# A nanobody against a PemK/MazF family toxin

A tryptophan set in a helix is the only aromatic residue at this site, which also offers strands rich in basic residues and loops both polar and nonpolar. The target is a bacterial PemK/MazF family toxin from a type II toxin-antitoxin system. Every structure and binding effect described here is computed, not measured.

Target sequence: MTGSSDQPFIRRDVVLVNFLFSEETGSKRRPVLVLSSPEYHQGRQESVVAAVTSNTRRVLPGDLLMDDWEHAGLPLPSVVTGIIRTIKQGMIERKLGQVSDKDMANVEINLINTLGLKG

Starting nanobody, numbered sequentially along its chain: DVQLVESGGGLVQAGGSLRLSCAASGFTSSDYDMYWGRQAPGKGREWVSGISWDGSIIAYASSVKGRFTISRDNAKNTLYLQMNNLKPEDTALYYCARIEKGPIDSYYWGQGTQVTVSS

Folding the sequences together gives this model.
Amino acid sequence: MTGSSDQPFIRRDVVLVNFLFSEETGSKRRPVLVLSSPEYHQGRQESVVAAVTSNTRRVLPGDLLMDDWEHAGLPLPSVVTGIIRTIKQGMIERKLGQVSDKDMANVEINLINTLGLKG
Amino acid sequence: DVQLVESGGGLVQAGGSLRLSCAASGFTSSDYDMYWGRQAPGKGREWVSGISWDGSIIAYASSVKGRFTISRDNAKNTLYLQMNNLKPEDTALYYCARIEKGPIDSYYWGQGTQVTVSS
Repeated sequence: MTGSSDQPFIRRDVVLVNFLFSEETGSKRRPVLVLSSPEYHQGRQESVVAAVTSNTRRVLPGDLLMDDWEHAGLPLPSVVTGIIRTIKQGMIERKLGQVSDKDMANVEINLINTLGLKG
Repeated sequence: DVQLVESGGGLVQAGGSLRLSCAASGFTSSDYDMYWGRQAPGKGREWVSGISWDGSIIAYASSVKGRFTISRDNAKNTLYLQMNNLKPEDTALYYCARIEKGPIDSYYWGQGTQVTVSS
């Protein structure tokens, strides 16, 4: 019944989130990659995500051009951007897929570099 | 206001063909990348095909390549999906979508049109 935790969106999930509250027609949703751990999610309502775009011509530092966008449930070659946001978990509408192990490893390397961490 | 209205679905025998239409209003569809997706009962959404704003890039999911053809008629502001050699696994709610590229993509889609393929 209070089953929001029995279908958790987890790290590596590519999900659609509803950032807008007014719709013109149909549905408007945005793809993001869940970055935050299950431990992070347990004590709060937030999730940390990276924006996903199909604009592959502008791959900036911190961005990852995905090797396997189809596995992630995306229609075109896509980039996991270095644009990191905190959202409420309740804004996540559905899962599209998951990034592959290979792509996720590279996202993690990019996050270390983006945040200036020494690993 | 932005609207996407799909039509052309129905019941068809395996091996048959259907042509889906997506009438766009409130925007010029040739200014945007456009897509078809589908959702079978009890399953997640699956992207089927996409066409770039200028028509130079056309992509298909591997499951439909060679059987489905995406096209558009700019004078009618309408997107099409010609589906040939239909199979029972093609049974789904088919919807068209506009993807607005940016730092985060924004997905807009219509209500969909049902396609049912009988064996």

At the start, the binder's CDR3 loop makes most of the contacts. Its Asp105 hydrogen bonds to target Val52, Thr53 and Ser54, and its Tyr107 pairs backbones with target Arg29. Binder Tyr35 and Trp47 rest against target Pro75.

## Asp33 to Asn

The first swap neutralizes binder Asp33, a CDR1 residue with no steady target contact. It is predicted to improve binding, and the variant becomes the current lead. Asn33 hydrogen bonds to target Ser54 and lies against target Leu76, where an amide probably fits better than a charge. Binder Trp47 gains contact with target Trp69, Glu70 and Gly73, though some contacts elsewhere lapse.

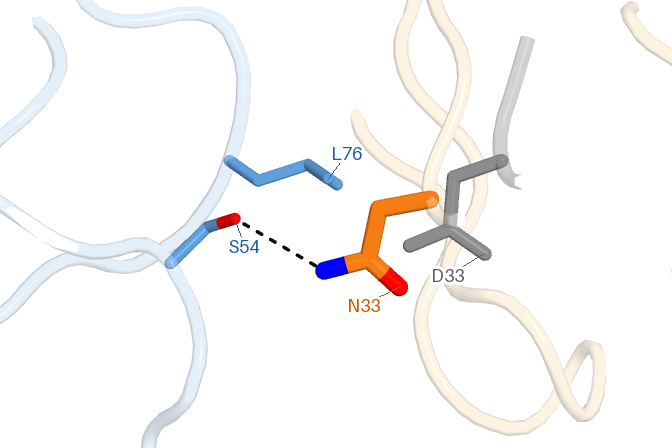
Asp33 to Asn, with the old side chain in gray, the new one in orange, and target Ser54 and Leu76 in blue. Only one of the repeated predictions is pictured each time, with dashes for its possible hydrogen bonds; a bond that most other predictions lack is treated as absent in the text.

## Ile99 to Met

Binder Ile99, in CDR3, only grazes target Ser54, Pro75 and Leu76. With Met there, the variant is expected to be a much weaker binder. Met99 settles against target Ser54, but binder Trp47 loses its newly gained contacts. The branched Ile may help shape the binding face.

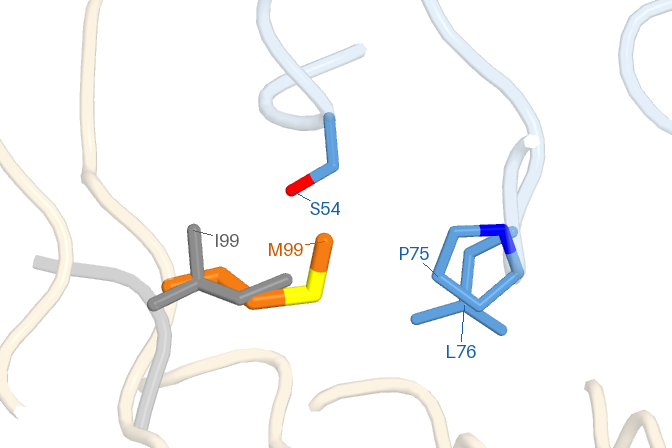
Ile99 to Met, with target Ser54, Pro75 and Leu76.

## Asp54 to Gln

In CDR2, binder Asp54 forms a salt bridge with target Arg57. The predicted effect of swapping it for Gln is strongly negative. The variant cannot be placed reliably on the target, but loss of the charge pair is a plausible cause.

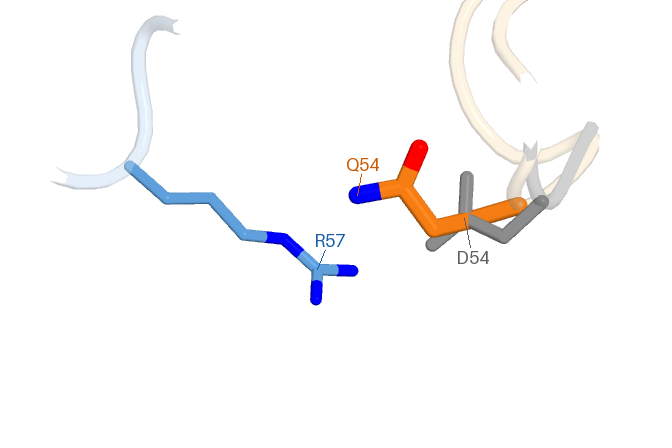
Asp54 to Gln, overlaid on the earlier design's pose, with target Arg57.

## Asn33 to Glu and Ile104 to Met

This variant changes binder Asn33, which touches target Ser54 and Leu76, and binder Ile104, which lies against target Arg30 and Ala51. The pair is predicted to impair binding severely. Glu33 loses the hydrogen bond and only brushes target Leu76, while Met104 keeps the old contacts and adds target Arg85. The return of an acid to position 33 is the likelier cause, though the swaps are not separated.

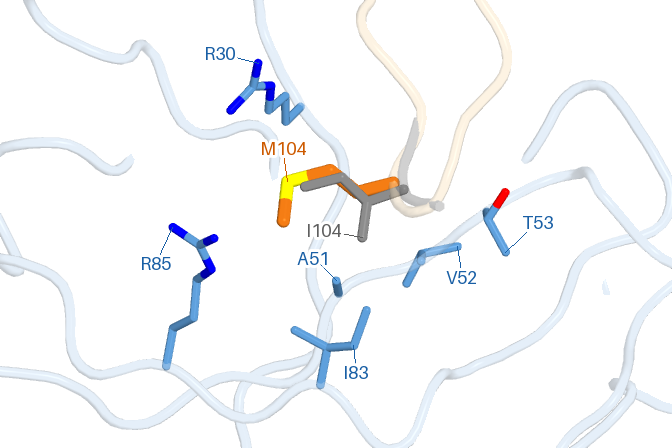
Ile104 to Met, with target Arg30, Ala51 and Arg85 among the residues drawn.

## Tyr107 to Phe

Binder Tyr107 sets its ring against target Leu16 and Pro31 while its backbone bonds to target Arg29. Phe removes the hydroxyl, and the predicted effect is large and negative. No dependable pose emerges. The known contacts do not explain this, since Phe could in principle make them all.

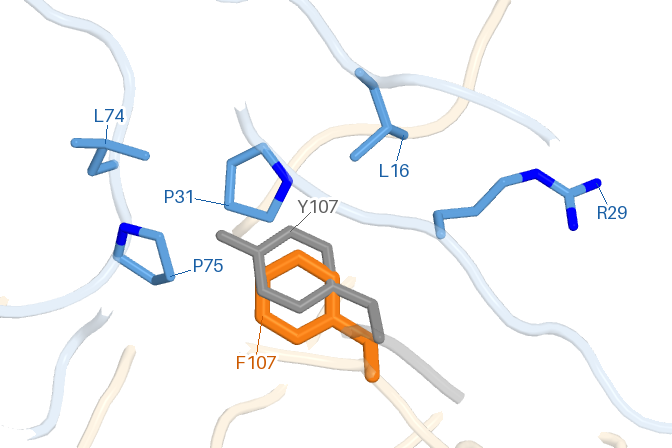
Tyr107 to Phe, with target Leu16, Arg29, Pro31, Leu74 and Pro75.

## Ile99 to Val and Asp105 to Tyr

Binder Ile99 makes only glancing contact, whereas binder Asp105 touches target Pro31 and hydrogen bonds along target Val52 to Ser54. With Val and Tyr in their places, a far weaker binder is expected, and its position is uncertain. A bulky ring probably cannot reproduce the carboxylate's hydrogen bonds, although Val99 may contribute too.

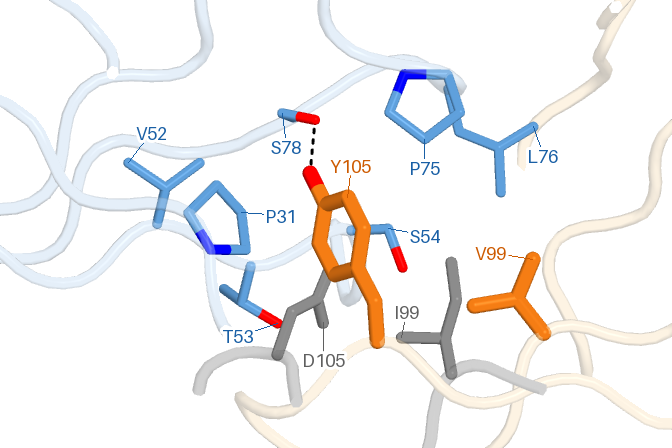
Ile99 to Val and Asp105 to Tyr, with target residues including Pro31, Thr53, Ser54 and Leu76.

## Asn33 to Glu and Trp53 to Tyr

Here Glu replaces binder Asn33, the partner of target Ser54 and Leu76, and Tyr replaces binder Trp53, which skims target Arg57 from CDR2. Together they are predicted to impair binding greatly. There is no reliable pose to inspect. Both variants carrying Glu33 fare badly, which points to the acid without proving it responsible.

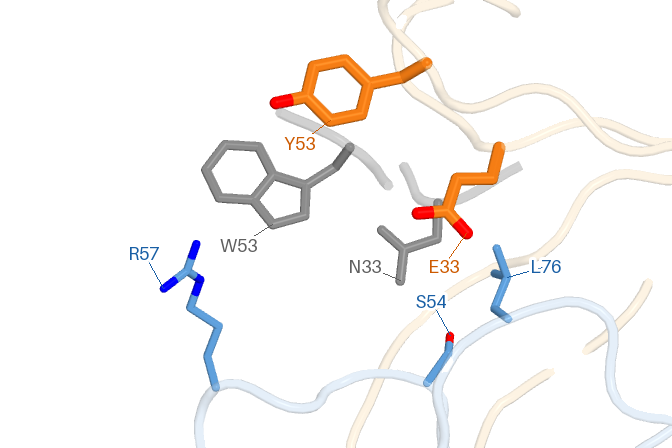
Asn33 to Glu and Trp53 to Tyr, with target Ser54, Arg57 and Leu76.

## Trp53 to Ser and Ile104 to Met

Binder Trp53, in light contact with target Arg57, shrinks to Ser, while binder Ile104, against target Arg30 and Ala51, becomes Met. The predicted effect is positive, and both swaps enter the current lead.

Ser53 has no steady contact, Met104 keeps the same partners, and the backbone of binder Gly102 regains a hydrogen bond to target Thr53. Shedding a little-used ring or adding a flexible side chain may let the loops settle, but neither swap can take the credit alone. Met104 is evidently acceptable here, adding to the suspicion of Glu33.

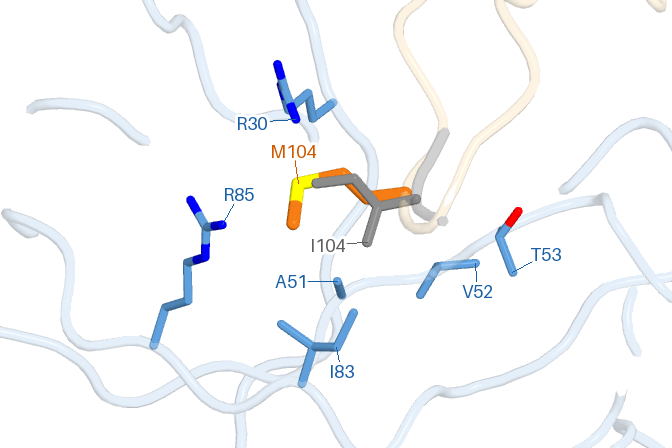
Ile104 to Met, with target Arg30, Ala51, Val52, Thr53, Ile83 and Arg85.

## Ser52 to Leu and Asp105 to Gln

Binder Ser52 just reaches target Leu76, and binder Asp105 holds target Val52 to Ser54. Changing them to Leu and Gln is predicted to impair binding sharply, leaving the pose unresolved. Gln can hydrogen bond, but it may be too long for the place Asp fills. Crowding by Leu52 is also possible.

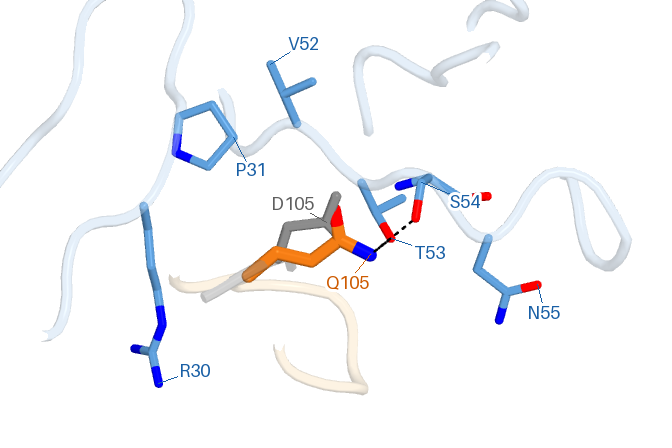
Asp105 to Gln, with target Arg30, Pro31 and Val52 through Asn55.

## Pro103 to Ala

Pro103, in the binder's CDR3, lightly touches target Thr53, Thr81 and Ile83. Ala leaves predicted binding essentially unchanged, and the current lead keeps Pro. The new residue grazes the same partners plus target Ala51, suggesting that the loop does not depend on proline's rigidity.

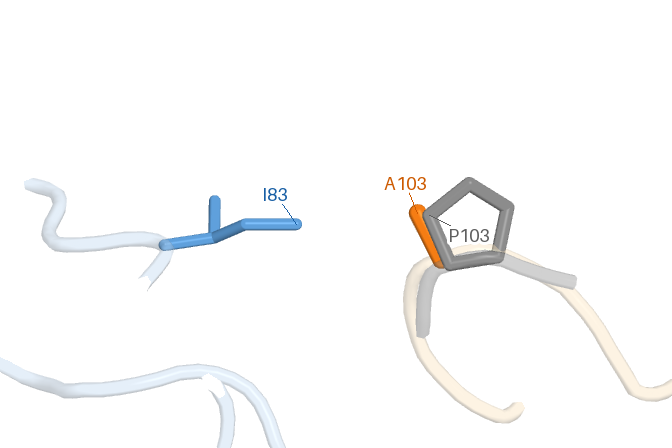
Pro103 to Ala, with target Ile83.

## Ser106 to Gly

This swap removes the side chain of binder Ser106, which hydrogen bonds to target Arg30. The variant is expected to be a weaker binder. Gly106 only skims target Arg29 and Arg30, and binder Met104 also loses contact with Arg30. New hydrogen bonds to target Thr53 and Ser54 apparently do not make up for the missing hydroxyl and a looser backbone.

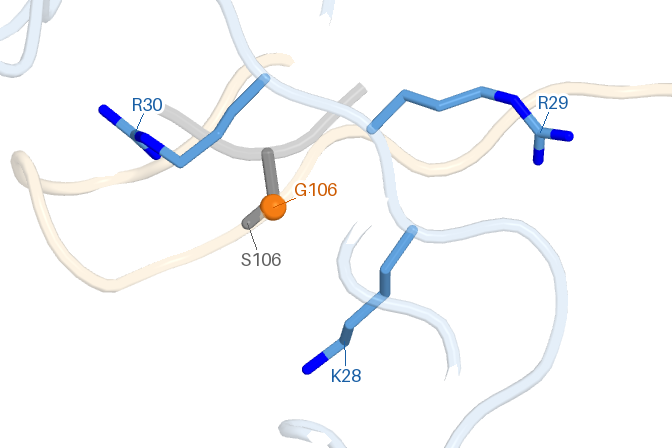
Ser106 to Gly, with target Lys28, Arg29 and Arg30.

## Tyr35 to Arg and Asp105 to Met

Arg replaces binder Tyr35, which rests on target Pro75, and Met replaces binder Asp105 beside target Thr53 and Ser54. The predicted effect is heavily negative, with no trustworthy placement. Met cannot supply Asp's side-chain hydrogen bonds, and Arg brings charge to a nonpolar contact, so either could be responsible.

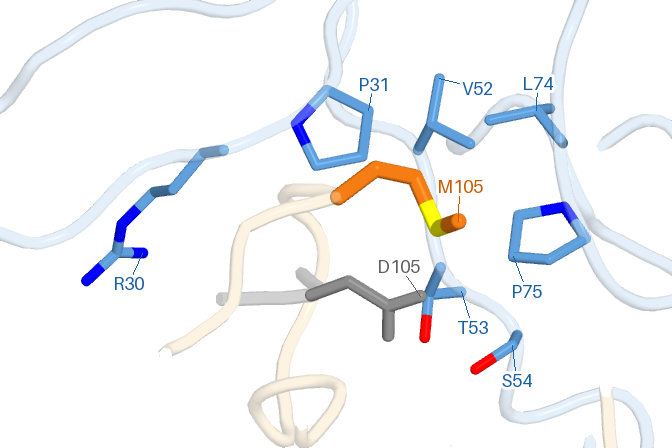
Asp105 to Met, overlaid on the earlier design's pose, with target residues including Pro31, Val52, Thr53 and Ser54.

## Lys101 to Ile

Binder Lys101, in CDR3, has no steady target contact in the current lead. With Ile there, the variant is expected to be a stronger binder, and the swap is carried forward. Ile101 lies against target Asn55 while the other contacts hold. The gain may come from this packing, or from removing a positive charge near a basic surface.

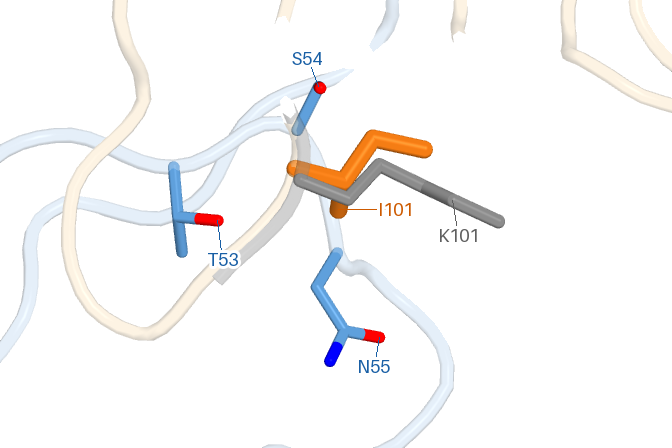
Lys101 to Ile, with target Thr53, Ser54 and Asn55.

## Met104 to Asp and Tyr107 to Phe

Binder Met104 contacts target Arg30 and Ala51, and binder Tyr107 contacts target Leu16, Arg29 and Pro31. Swapping them for Asp and Phe is predicted to impair binding badly, and no pose is convincing. Phe107 has a similar effect alone, so this shows only that an acid near target Arg30 does not rescue it.

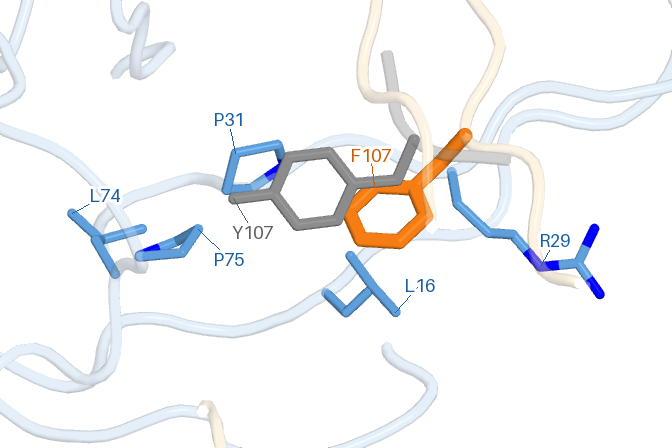
Tyr107 to Phe, overlaid on the earlier design's pose, with target Leu16, Arg29, Pro31, Leu74 and Pro75.

## Gly50 to Trp and Ala59 to Leu

Two small residues in the binder's CDR2 grow: Gly50, which grazes target Pro75 and Leu76, and Ala59, which sits against target Trp69. A much weaker binder is predicted. Trp50 reaches target Leu76, but Leu59 finds no steady partner. Binder Asn33 loses target Ser54 and Leu76, and binder Trp47 loses target Trp69. The added bulk seems to displace useful contacts.

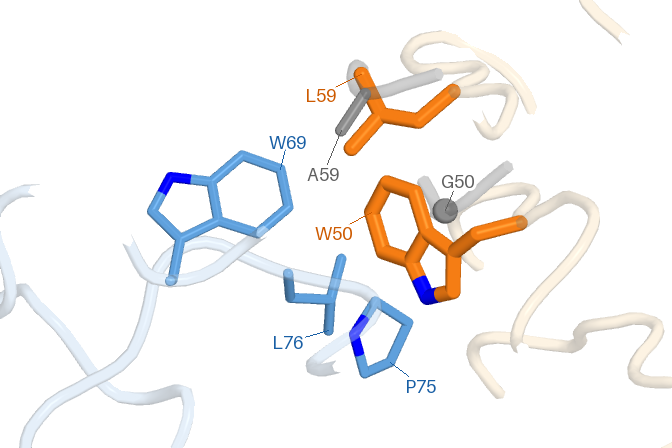
Gly50 to Trp and Ala59 to Leu, with target Trp69, Pro75 and Leu76.

## Asp54 to Trp

An aromatic ring replaces binder Asp54, the salt bridge partner of target Arg57. The predicted effect is strongly negative. Trp54 makes no steady contact, and gains elsewhere with target Phe19 and Lys28 do not compensate. Since Gln also fares poorly here, the negative charge is probably what matters.

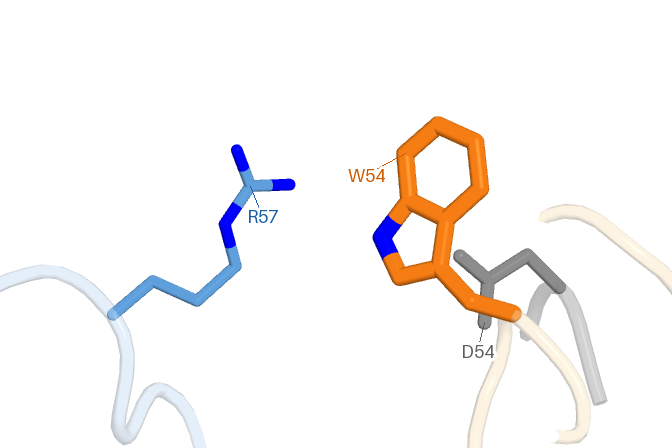
Asp54 to Trp, with target Arg57.

## Asn33, Ser53, Ile101 and Met104 together

The best design combines Asp33 to Asn, Trp53 to Ser, Lys101 to Ile and Ile104 to Met. It is expected to be a far stronger binder than the starting nanobody, and its interface is modelled with confidence.

Final sequence: DVQLVESGGGLVQAGGSLRLSCAASGFTSSDYNMYWGRQAPGKGREWVSGISSDGSIIAYASSVKGRFTISRDNAKNTLYLQMNNLKPEDTALYYCARIEIGPMDSYYWGQGTQVTVSS

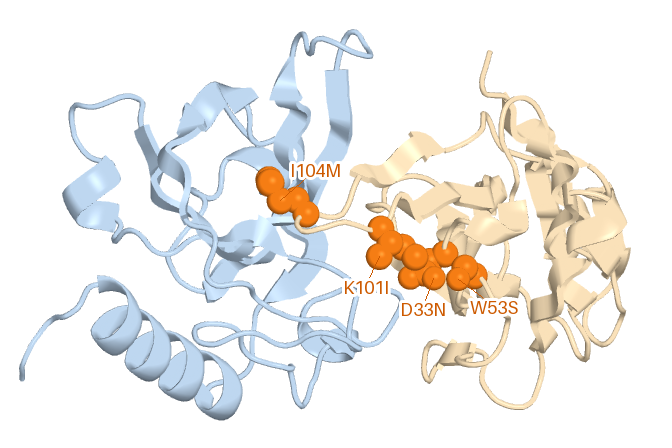
The final complex, with the target in pale blue, the binder in pale orange, and side chains that differ from the start as orange spheres.

## What this target wants from a binder

The predictions favor a CDR3 that follows target Arg29 to Pro31 and Ala51 to Asn55. On the binder, that means Ser106 for its hydrogen bond, Tyr in preference to Phe at 107, and the short, acidic Asp105, although Asp105 is only ever replaced alongside another residue. Nonpolar side chains suit positions 101 and 104, and position 103 accepts Pro or Ala.

Outside CDR3, the predictions favor a neutral amide at binder position 33 facing target Ser54 and Leu76, and an acid at binder position 54 facing target Arg57. Binder Tyr35 and Trp47 supply aromatic packing against target Pro75, with Trp47 also reaching target Trp69, while binder position 53 needs no large ring.

The changes to avoid, on these predictions, are an acid at binder position 33, loss of the charge at 54, Met in place of Ile99, and added bulk at 50 and 59 together.